# Mutating a helical minibinder against Cas2

The target was the CRISPR-associated endoribonuclease Cas2 from Bacillota, a protein that works with Cas1 to add new spacers to CRISPR arrays. The site was a face of β-strands and the loops around them, and the 91-residue minibinder met it mainly through helix 1.

Target sequence: MSGKMKYYLVCYDIREPKRWKKCFRLMKGYGERIQYSVFQCYLSERAMAQLRWELAKILSKEDSLLIAPIYAPDQNKIIQWNMSAEWSPDRERFKTL

Starting binder: MSEEERKKIIAAITARFNAWKLKRALRDFAKKKISEEAFVREAKNAVEAFRAAERYGLDEIVERALRSFRERARKYGGGEALRLLEEVLRQ

Here is the predicted structure of the unmutated complex.
Amino acid sequence: MSGKMKYYLVCYDIREPKRWKKCFRLMKGYGERIQYSVFQCYLSERAMAQLRWELAKILSKEDSLLIAPIYAPDQNKIIQWNMSAEWSPDRERFKTL
Amino acid sequence: MSEEERKKIIAAITARFNAWKLKRALRDFAKKKISEEAFVREAKNAVEAFRAAERYGLDEIVERALRSFRERARKYGGGEALRLLEEVLRQ
Repeated sequence: MSGKMKYYLVCYDIREPKRWKKCFRLMKGYGERIQYSVFQCYLSERAMAQLRWELAKILSKEDSLLIAPIYAPDQNKIIQWNMSAEWSPDRERFKTL
Repeated sequence: MSEEERKKIIAAITARFNAWKLKRALRDFAKKKISEEAFVREAKNAVEAFRAAERYGLDEIVERALRSFRERARKYGGGEALRLLEEVLRQ
């Protein structure tokens, strides 16, 4: 589960301000903010699994989340939740959570 | 992977994510679900991401995103949203 560290990009669109603030505080403990609601994280697989678990406790059905490993990108490894068809043909909710 | 390659990938994904958010903001604005201020904030976020992508030679991503937005704006009769985006782009 853990061991090798990887770079991840975590992007979220959270519609409710209190949940947004909770998510922001959580993400500050896991990575660096690059832009509004976009974080770069350097994490083991175990730490990413913990982050995903914690995000799941904050997010609501109207929120959106994208987690992308940052190496030779593989579209099949991008985690997407509640993204529209225009983003990607592969838009299953909680595809890898 | 080099740091430069990583930053380029980040810029590409961030630009695409913001393009997606901007089109959602266009729809919401056209339907009067968000204010002009909220739309302009999303436009500024998107343009910031587009400028970062252009610095890495990812102009095609930006061009495609803008074309898609303009096409969507015509569909919604969204002349105001398009004007606001163009104003942000000129900054």

All structures and outcomes here were computed predictions, and none was measured. Each mutant was built on, and compared with, the best design so far, called the reference. Mutations always refer to the binder.

## 1. I9F + R72N

I9, in helix 1, packed against the target's I70 and P73, while R72, in helix 3, formed a salt bridge with target E86. With I9F + R72N, predicted binding got worse. F9 shifted to target A68 and I70, and N72 only grazed E86. The bulkier ring may have fitted poorly, though the pair could not be separated.

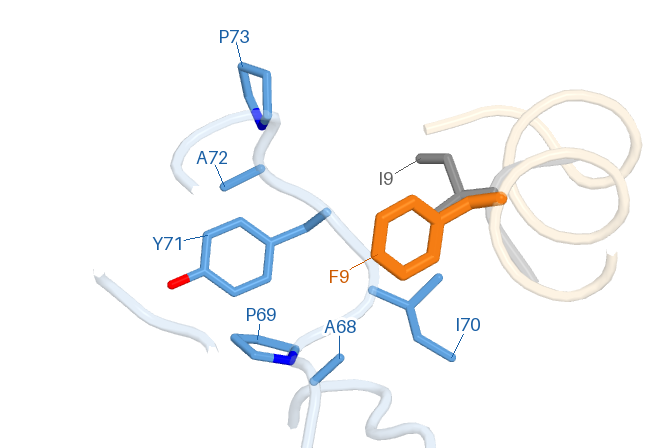
I9F near target A68, I70 and P73, with the old side chain gray, the new one orange and target residues blue. Each close-up shows one of several predicted models, with close polar atoms joined by dashes; the description keeps to bonds found in a majority of the models.

## 2. E48R

E48, in helix 2, rested against target Q35. Variant E48R behaved as a weaker binder in the model. The arginine hardly reached Q35, and two contacts vanished elsewhere: binder I10 with target Q40, and binder W20 with target S84. The longer, oppositely charged side chain may have nudged the binder's seating.

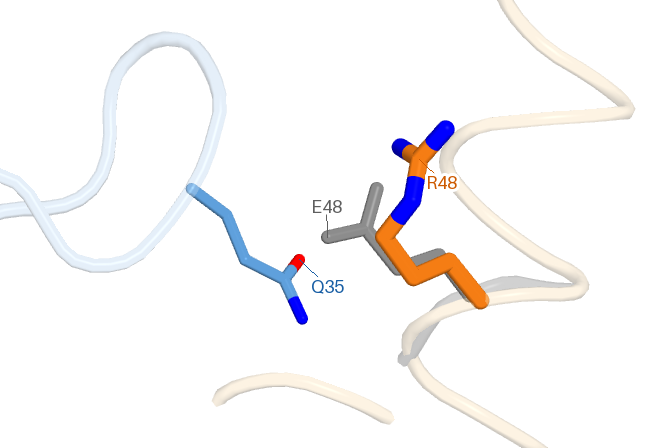
E48R beside target Q35.

## 3. N45H

N45, also in helix 2, made a hydrogen bond involving the backbone with target Q35. The predicted effect of N45H was favorable, and it became the reference. H45 packed against target Y36. A flat imidazole ring probably gave that tyrosine a better surface than a small amide could.

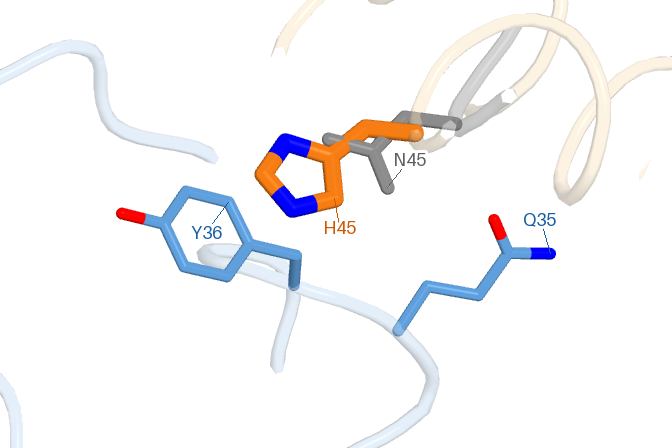
N45H with target Q35 and Y36.

## 4. I13V

I13, in helix 1, packed against L9 on a target strand. The prediction placed I13V below the reference. Valine still touched L9, but it has one carbon fewer and favors helices less, so looser packing or a less stable helix could have been responsible.

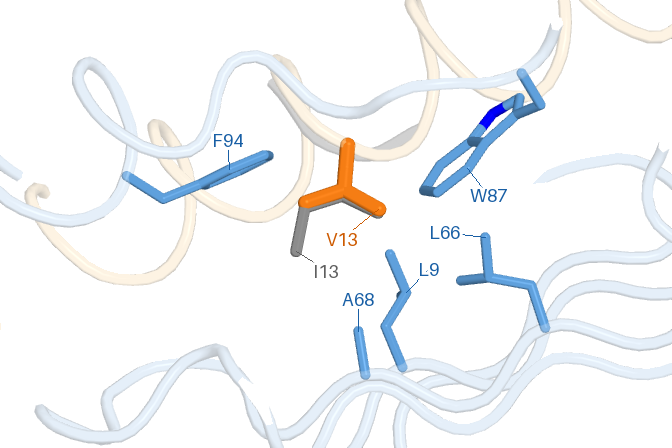
I13V among target L9, L66, A68 and W87.

## 5. R24K + H45R

R24, in helix 1, formed a salt bridge with target D13 while sitting near the like-charged target R15, and H45 lay against target Y36. When it came to R24K + H45R, predicted binding got far worse. The model could not place the binder reliably, so there were no new contacts to interpret. Lysine lacks arginine's broad hydrogen-bonding head, and arginine lacks histidine's compact ring; either difference could have mattered.

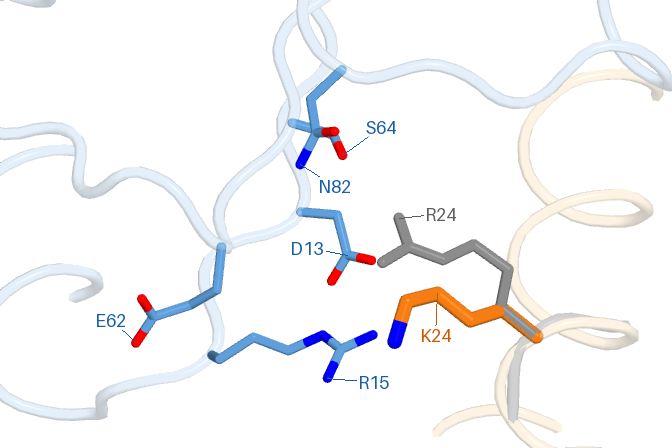
R24K overlaid on the reference pose, with target D13, R15 and E62.

## 6. R6M

R6, early in helix 1, packed against target Y7 and hydrogen-bonded to target Q40. R6M came out as a poorer predicted binder. Methionine touched Y7 and target I70 but lost the bond to Q40. Extra nonpolar contact apparently did not repay the loss of a hydrogen bond donor.

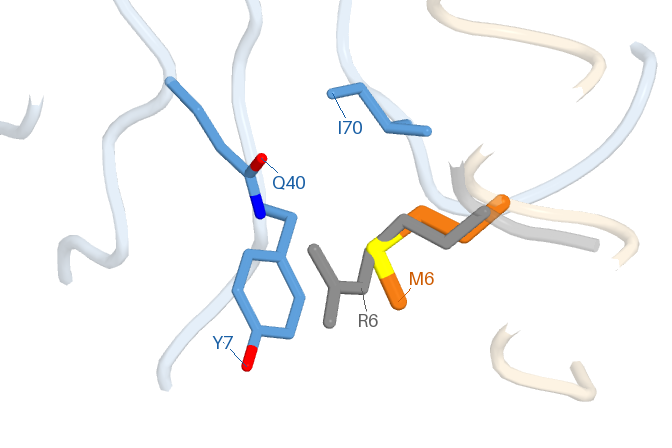
R6M with target Y7, Q40 and I70.

## 7. K21R + I61V

K21, in helix 1, lay against target D13, whereas I61, in helix 3, had no lasting contact with the target. The computed verdict on K21R + I61V was favorable, and both were carried forward. R21 kept D13 and also reached target Y36, while V61 stayed off the interface. Arginine's flat guanidinium suits both acidic and aromatic neighbors, making it a plausible contributor, but neither mutation was tested alone.

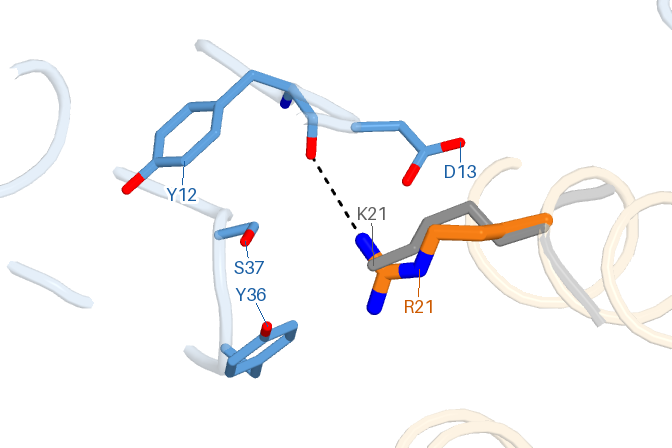
K21R near target D13 and Y36.

## 8. M1L + R72F

M1, in the N-terminal loop, covered target I70 and Y71, and R72 paired with target E86. The model ranked M1L + R72F below the reference. L1 kept both partners, and F72 lay against E86 with no charge to offer it. Branched leucine may have fitted less well than flexible methionine, but this mutant alone could not assign the cost.

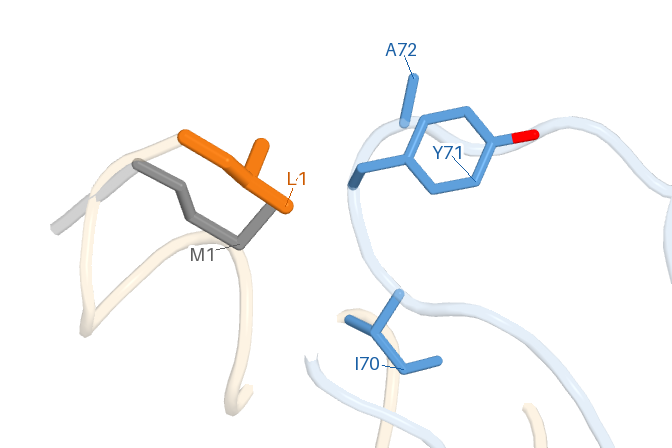
M1L beside target I70, Y71 and A72.

## 9. K23R + E48D

In this reference, K23 in helix 1 only brushed target E86, and E48 only brushed target Q35. With K23R + E48D, predicted binding declined. Yet R23 gained a salt bridge with E86 and a hydrogen bond to its backbone, binder F17 picked up target W87, and D48 remained marginal at Q35. The contacts did not explain the drop, although aspartate's poor helix propensity was one possibility.

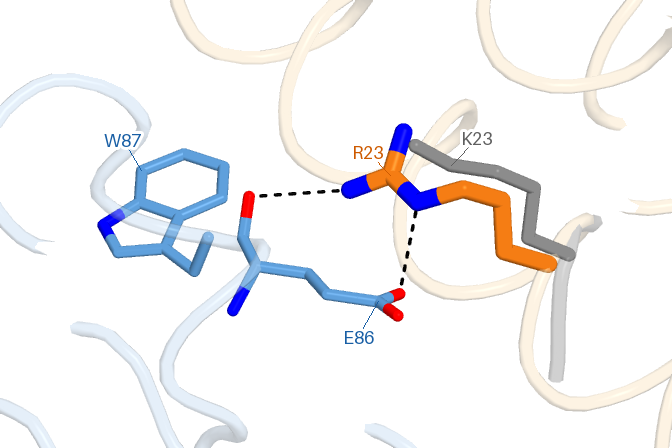
K23R with target E86 and W87.

## 10. R16M + W20Y

Both positions were in helix 1. R16 packed against target W87, while W20 touched target S64, M83 and W87 and hydrogen-bonded to S84. R16M + W20Y behaved about like the reference in the prediction, and was not kept.

M16 still met W87. Y20 hydrogen-bonded to target S64 and the backbone of S84, and packed along M83, S84, E86 and W87. Binder F17 gained target D13, while binder I10 lost target Q40. The mutations may have offset each other, or each may have done little.

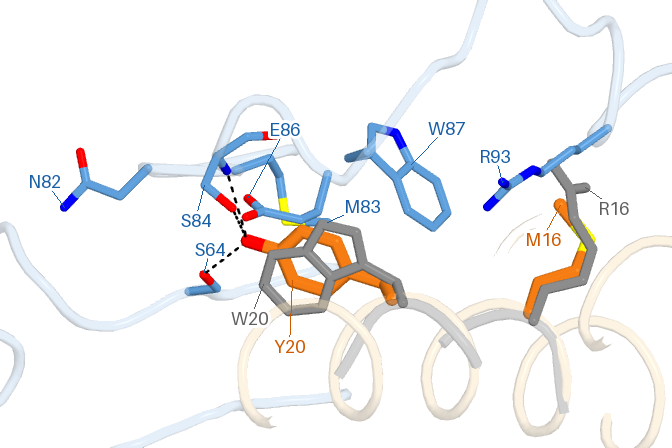
R16M + W20Y near target S64, M83, S84 and W87.

## 11. W20Y + E42D

W20 again started among target S64, M83, S84 and W87, and E42, in helix 2, had no persistent partner on the target. The predicted effect of W20Y + E42D was favorable, and this pair became the new reference.

Y20 made the same contacts as in mutant 10, its hydroxyl suiting a partly polar pocket. D42 formed a salt bridge with target R15, and binder R24 no longer crowded that positive charge. Binder T14 and R21 also engaged target Q35, and binder F17 reached target D13. Better charge pairing may have helped, but D42 was never tested without Y20, so the credit stayed with the pair.

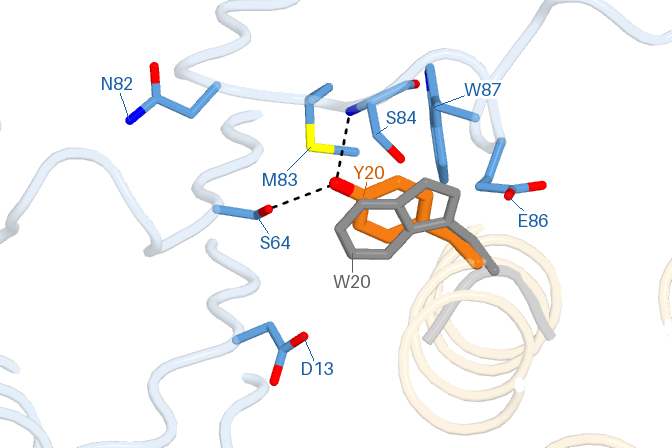
W20Y with target S64, M83, S84, E86 and W87.

## 12. R72H

R72 still held its salt bridge with target E86. The prediction put R72H about level with the reference, which stayed in place. H72 merely packed against E86, while binder Y20 added a hydrogen bond to target S84 and binder R21 settled against target Y36. The salt bridge seemed dispensable, as solvent-exposed ion pairs often are.

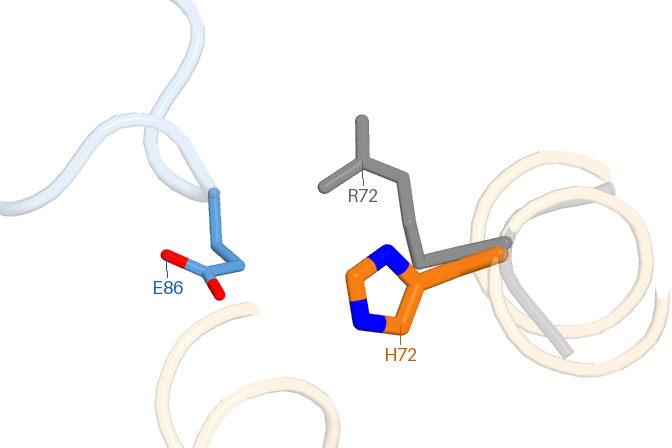
R72H beside target E86.

## 13. R67K + R72I

R67, in helix 3, made no consistent target contact, and R72 bridged to target E86. As for R67K + R72I, predicted binding stayed about where it was, so the reference stood. Neither new side chain held on to the target. Binder Y20 traded packing on E86 for a hydrogen bond to the backbone of target N82, and binder R64 paired with target D90. Such rearrangements may have covered any small loss.

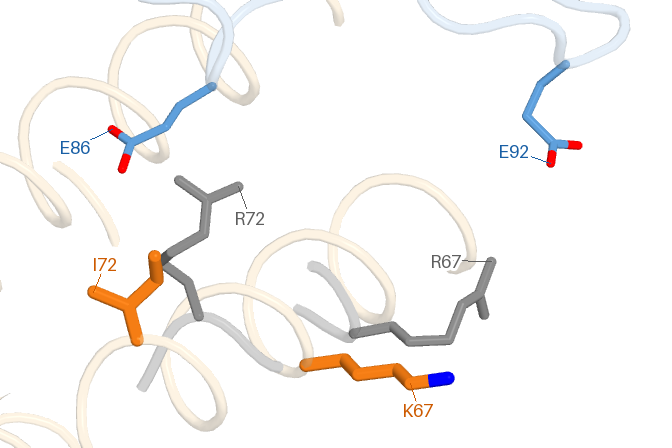
R67K + R72I near target E86 and E92.

## 14. M1L + E48L

M1 lay across target I70 and Y71, with E48 at the fringe of target Q35. Variant M1L + E48L was a weaker binder by prediction. L1 kept only Y71, and L48 scarcely touched Q35. Binder R21 lost its hydrogen bond to Q35, despite a few contacts gained elsewhere. Both positions had already been changed in losing mutants, so either could have contributed.

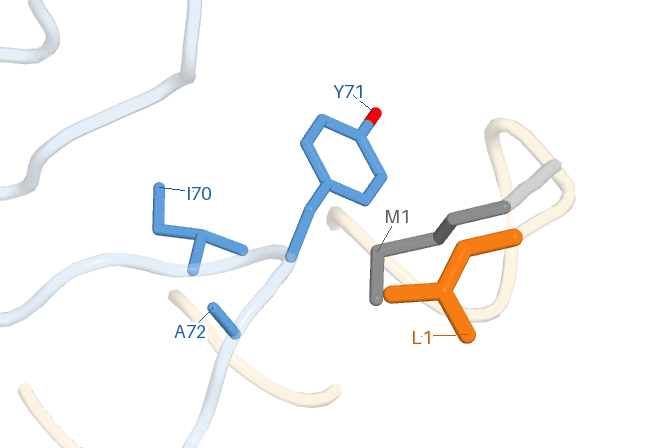
M1L with target I70, Y71 and A72.

## 15. F17M

F17, in the middle of helix 1, was surrounded by target C11, Y12, D13, L66, M83 and W87. The computed effect of F17M was strongly unfavorable. Methionine lost L66 and W87. Nearby, binder N18 lost its hydrogen bond to target Q35, and binder Y20 lost its packing on target S64 and its bond to the S84 backbone. The rigid ring had probably both filled the pocket and positioned its neighbors, which a thin, flexible chain could not do.

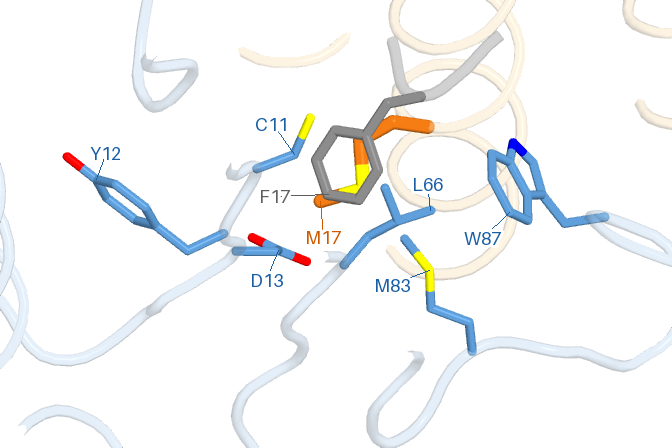
F17M among target C11, Y12, L66, M83 and W87.

## 16. I10F + A49F

I10, in helix 1, packed against target L9, Q40 and I70, while A49, in helix 2, just grazed target Q35. The model placed I10F + A49F far below the reference. F10 kept the same partners, and F49 pressed against target Q35 and V38. However, binder T14, N18 and R21 all lost contacts with Q35. The added bulk likely disrupted this polar network, though neither ring was tested separately.

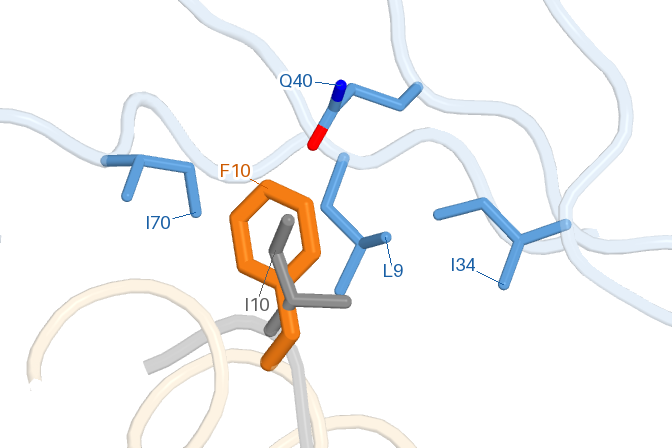
I10F with target L9, I34, Q40 and I70.

## 17. R21I + Y76M

R21 lay against target D13 and hydrogen-bonded to target Q35 and the backbone of Y36. Y76, in helix 3, hydrogen-bonded to target E86. With R21I + Y76M, predicted binding fell sharply. I21 retained only the D13 contact, and M76 had no stable hold on the target. Neither side chain could donate a hydrogen bond, a likely reason for the loss, although their shares were unknown.

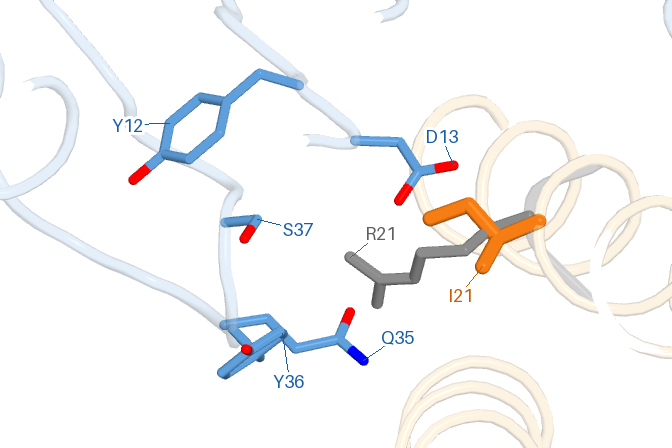
R21I near target D13, Q35 and Y36.

## 18. R72F

The starting point was again R72's salt bridge with target E86. R72F behaved as a roughly equivalent binder in the model and was not adopted. F72 packed against E86, binder Y20 gained a hydrogen bond to target S84, and binder R21 lost its bond to target Q35. This tolerance pointed toward M1L as the liability in mutant 8, and perhaps I9F in mutant 1, although those were built on earlier references.

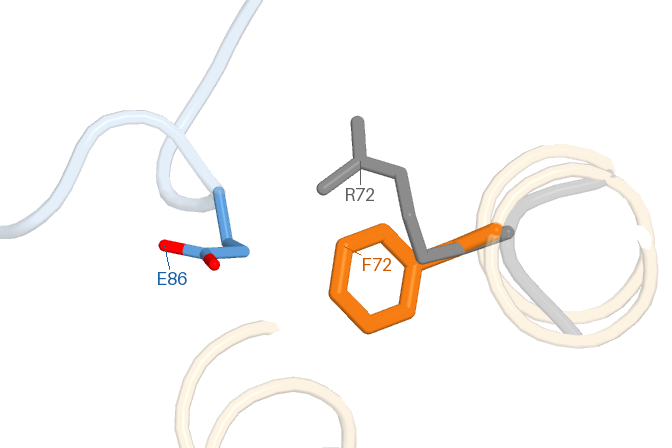
R72F beside target E86.

## 19. Y20N + H45S

Y20 filled the pocket formed by target S64, M83, S84, E86 and W87. H45 packed against target Y36 and made a backbone hydrogen bond with target Q35. The prediction for Y20N + H45S was highly unfavorable. N20 touched only M83, and S45 kept the Q35 bond but lost Y36. Removing two rings at once probably left too little packing surface for a few new hydrogen bonds elsewhere to compensate.

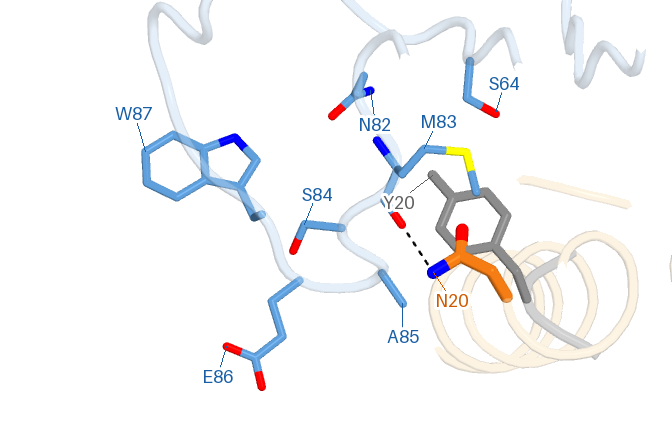
Y20N with target S64, M83, S84, E86 and W87.

## What this target wanted from a binder

The best design was mutant 11, carrying W20Y + K21R + E42D + N45H + I61V. Its modelled interface was confident, and it was predicted to bind far better than the start.

Final binder: MSEEERKKIIAAITARFNAYRLKRALRDFAKKKISEEAFVRDAKHAVEAFRAAERYGLDEVVERALRSFRERARKYGGGEALRLLEEVLRQ

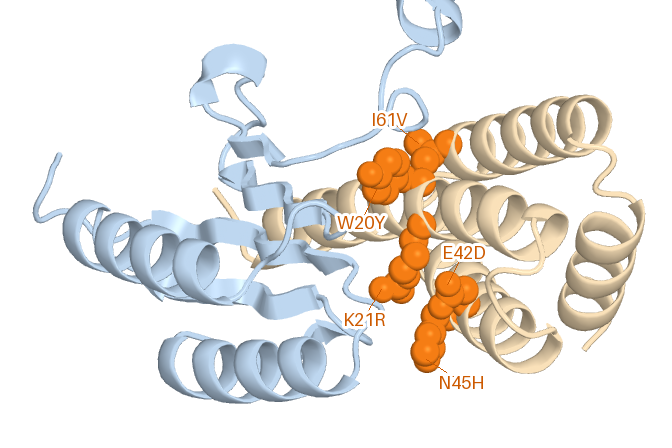
The final complex, with the target pale blue, the binder pale orange and side chains that differ from the start as orange spheres.

The predictions favored an aromatic center on helix 1: phenylalanine at 17 between the target's strands and its M83 and W87, and tyrosine or tryptophan at 20, with tyrosine able to bond to target S64. Beside it, they favored keeping isoleucine at 13 and, on evidence from paired mutations, isoleucine at 9 and 10 and methionine at 1, along the patch around target L9 and I70.

Around that core, the predictions favored polar side chains with specific partners: arginine at 6 for target Q40 and histidine at 45 for target Y36, both supported by single mutants. Arginine at 21 for target Q35 and Y36, arginine at 24 for target D13, aspartate at 42 for target R15 and tyrosine at 76 for target E86 were tested only in pairs. Glutamate at 48 was never bettered, while position 72 accepted quite different residues.

The things to avoid, by these predictions, were shrinking the central rings, crowding target Q35 with bulk, and replacing hydrogen bond donors at 6 or 21 with nonpolar side chains. An extra salt bridge to target E86 was no guarantee of better predicted binding.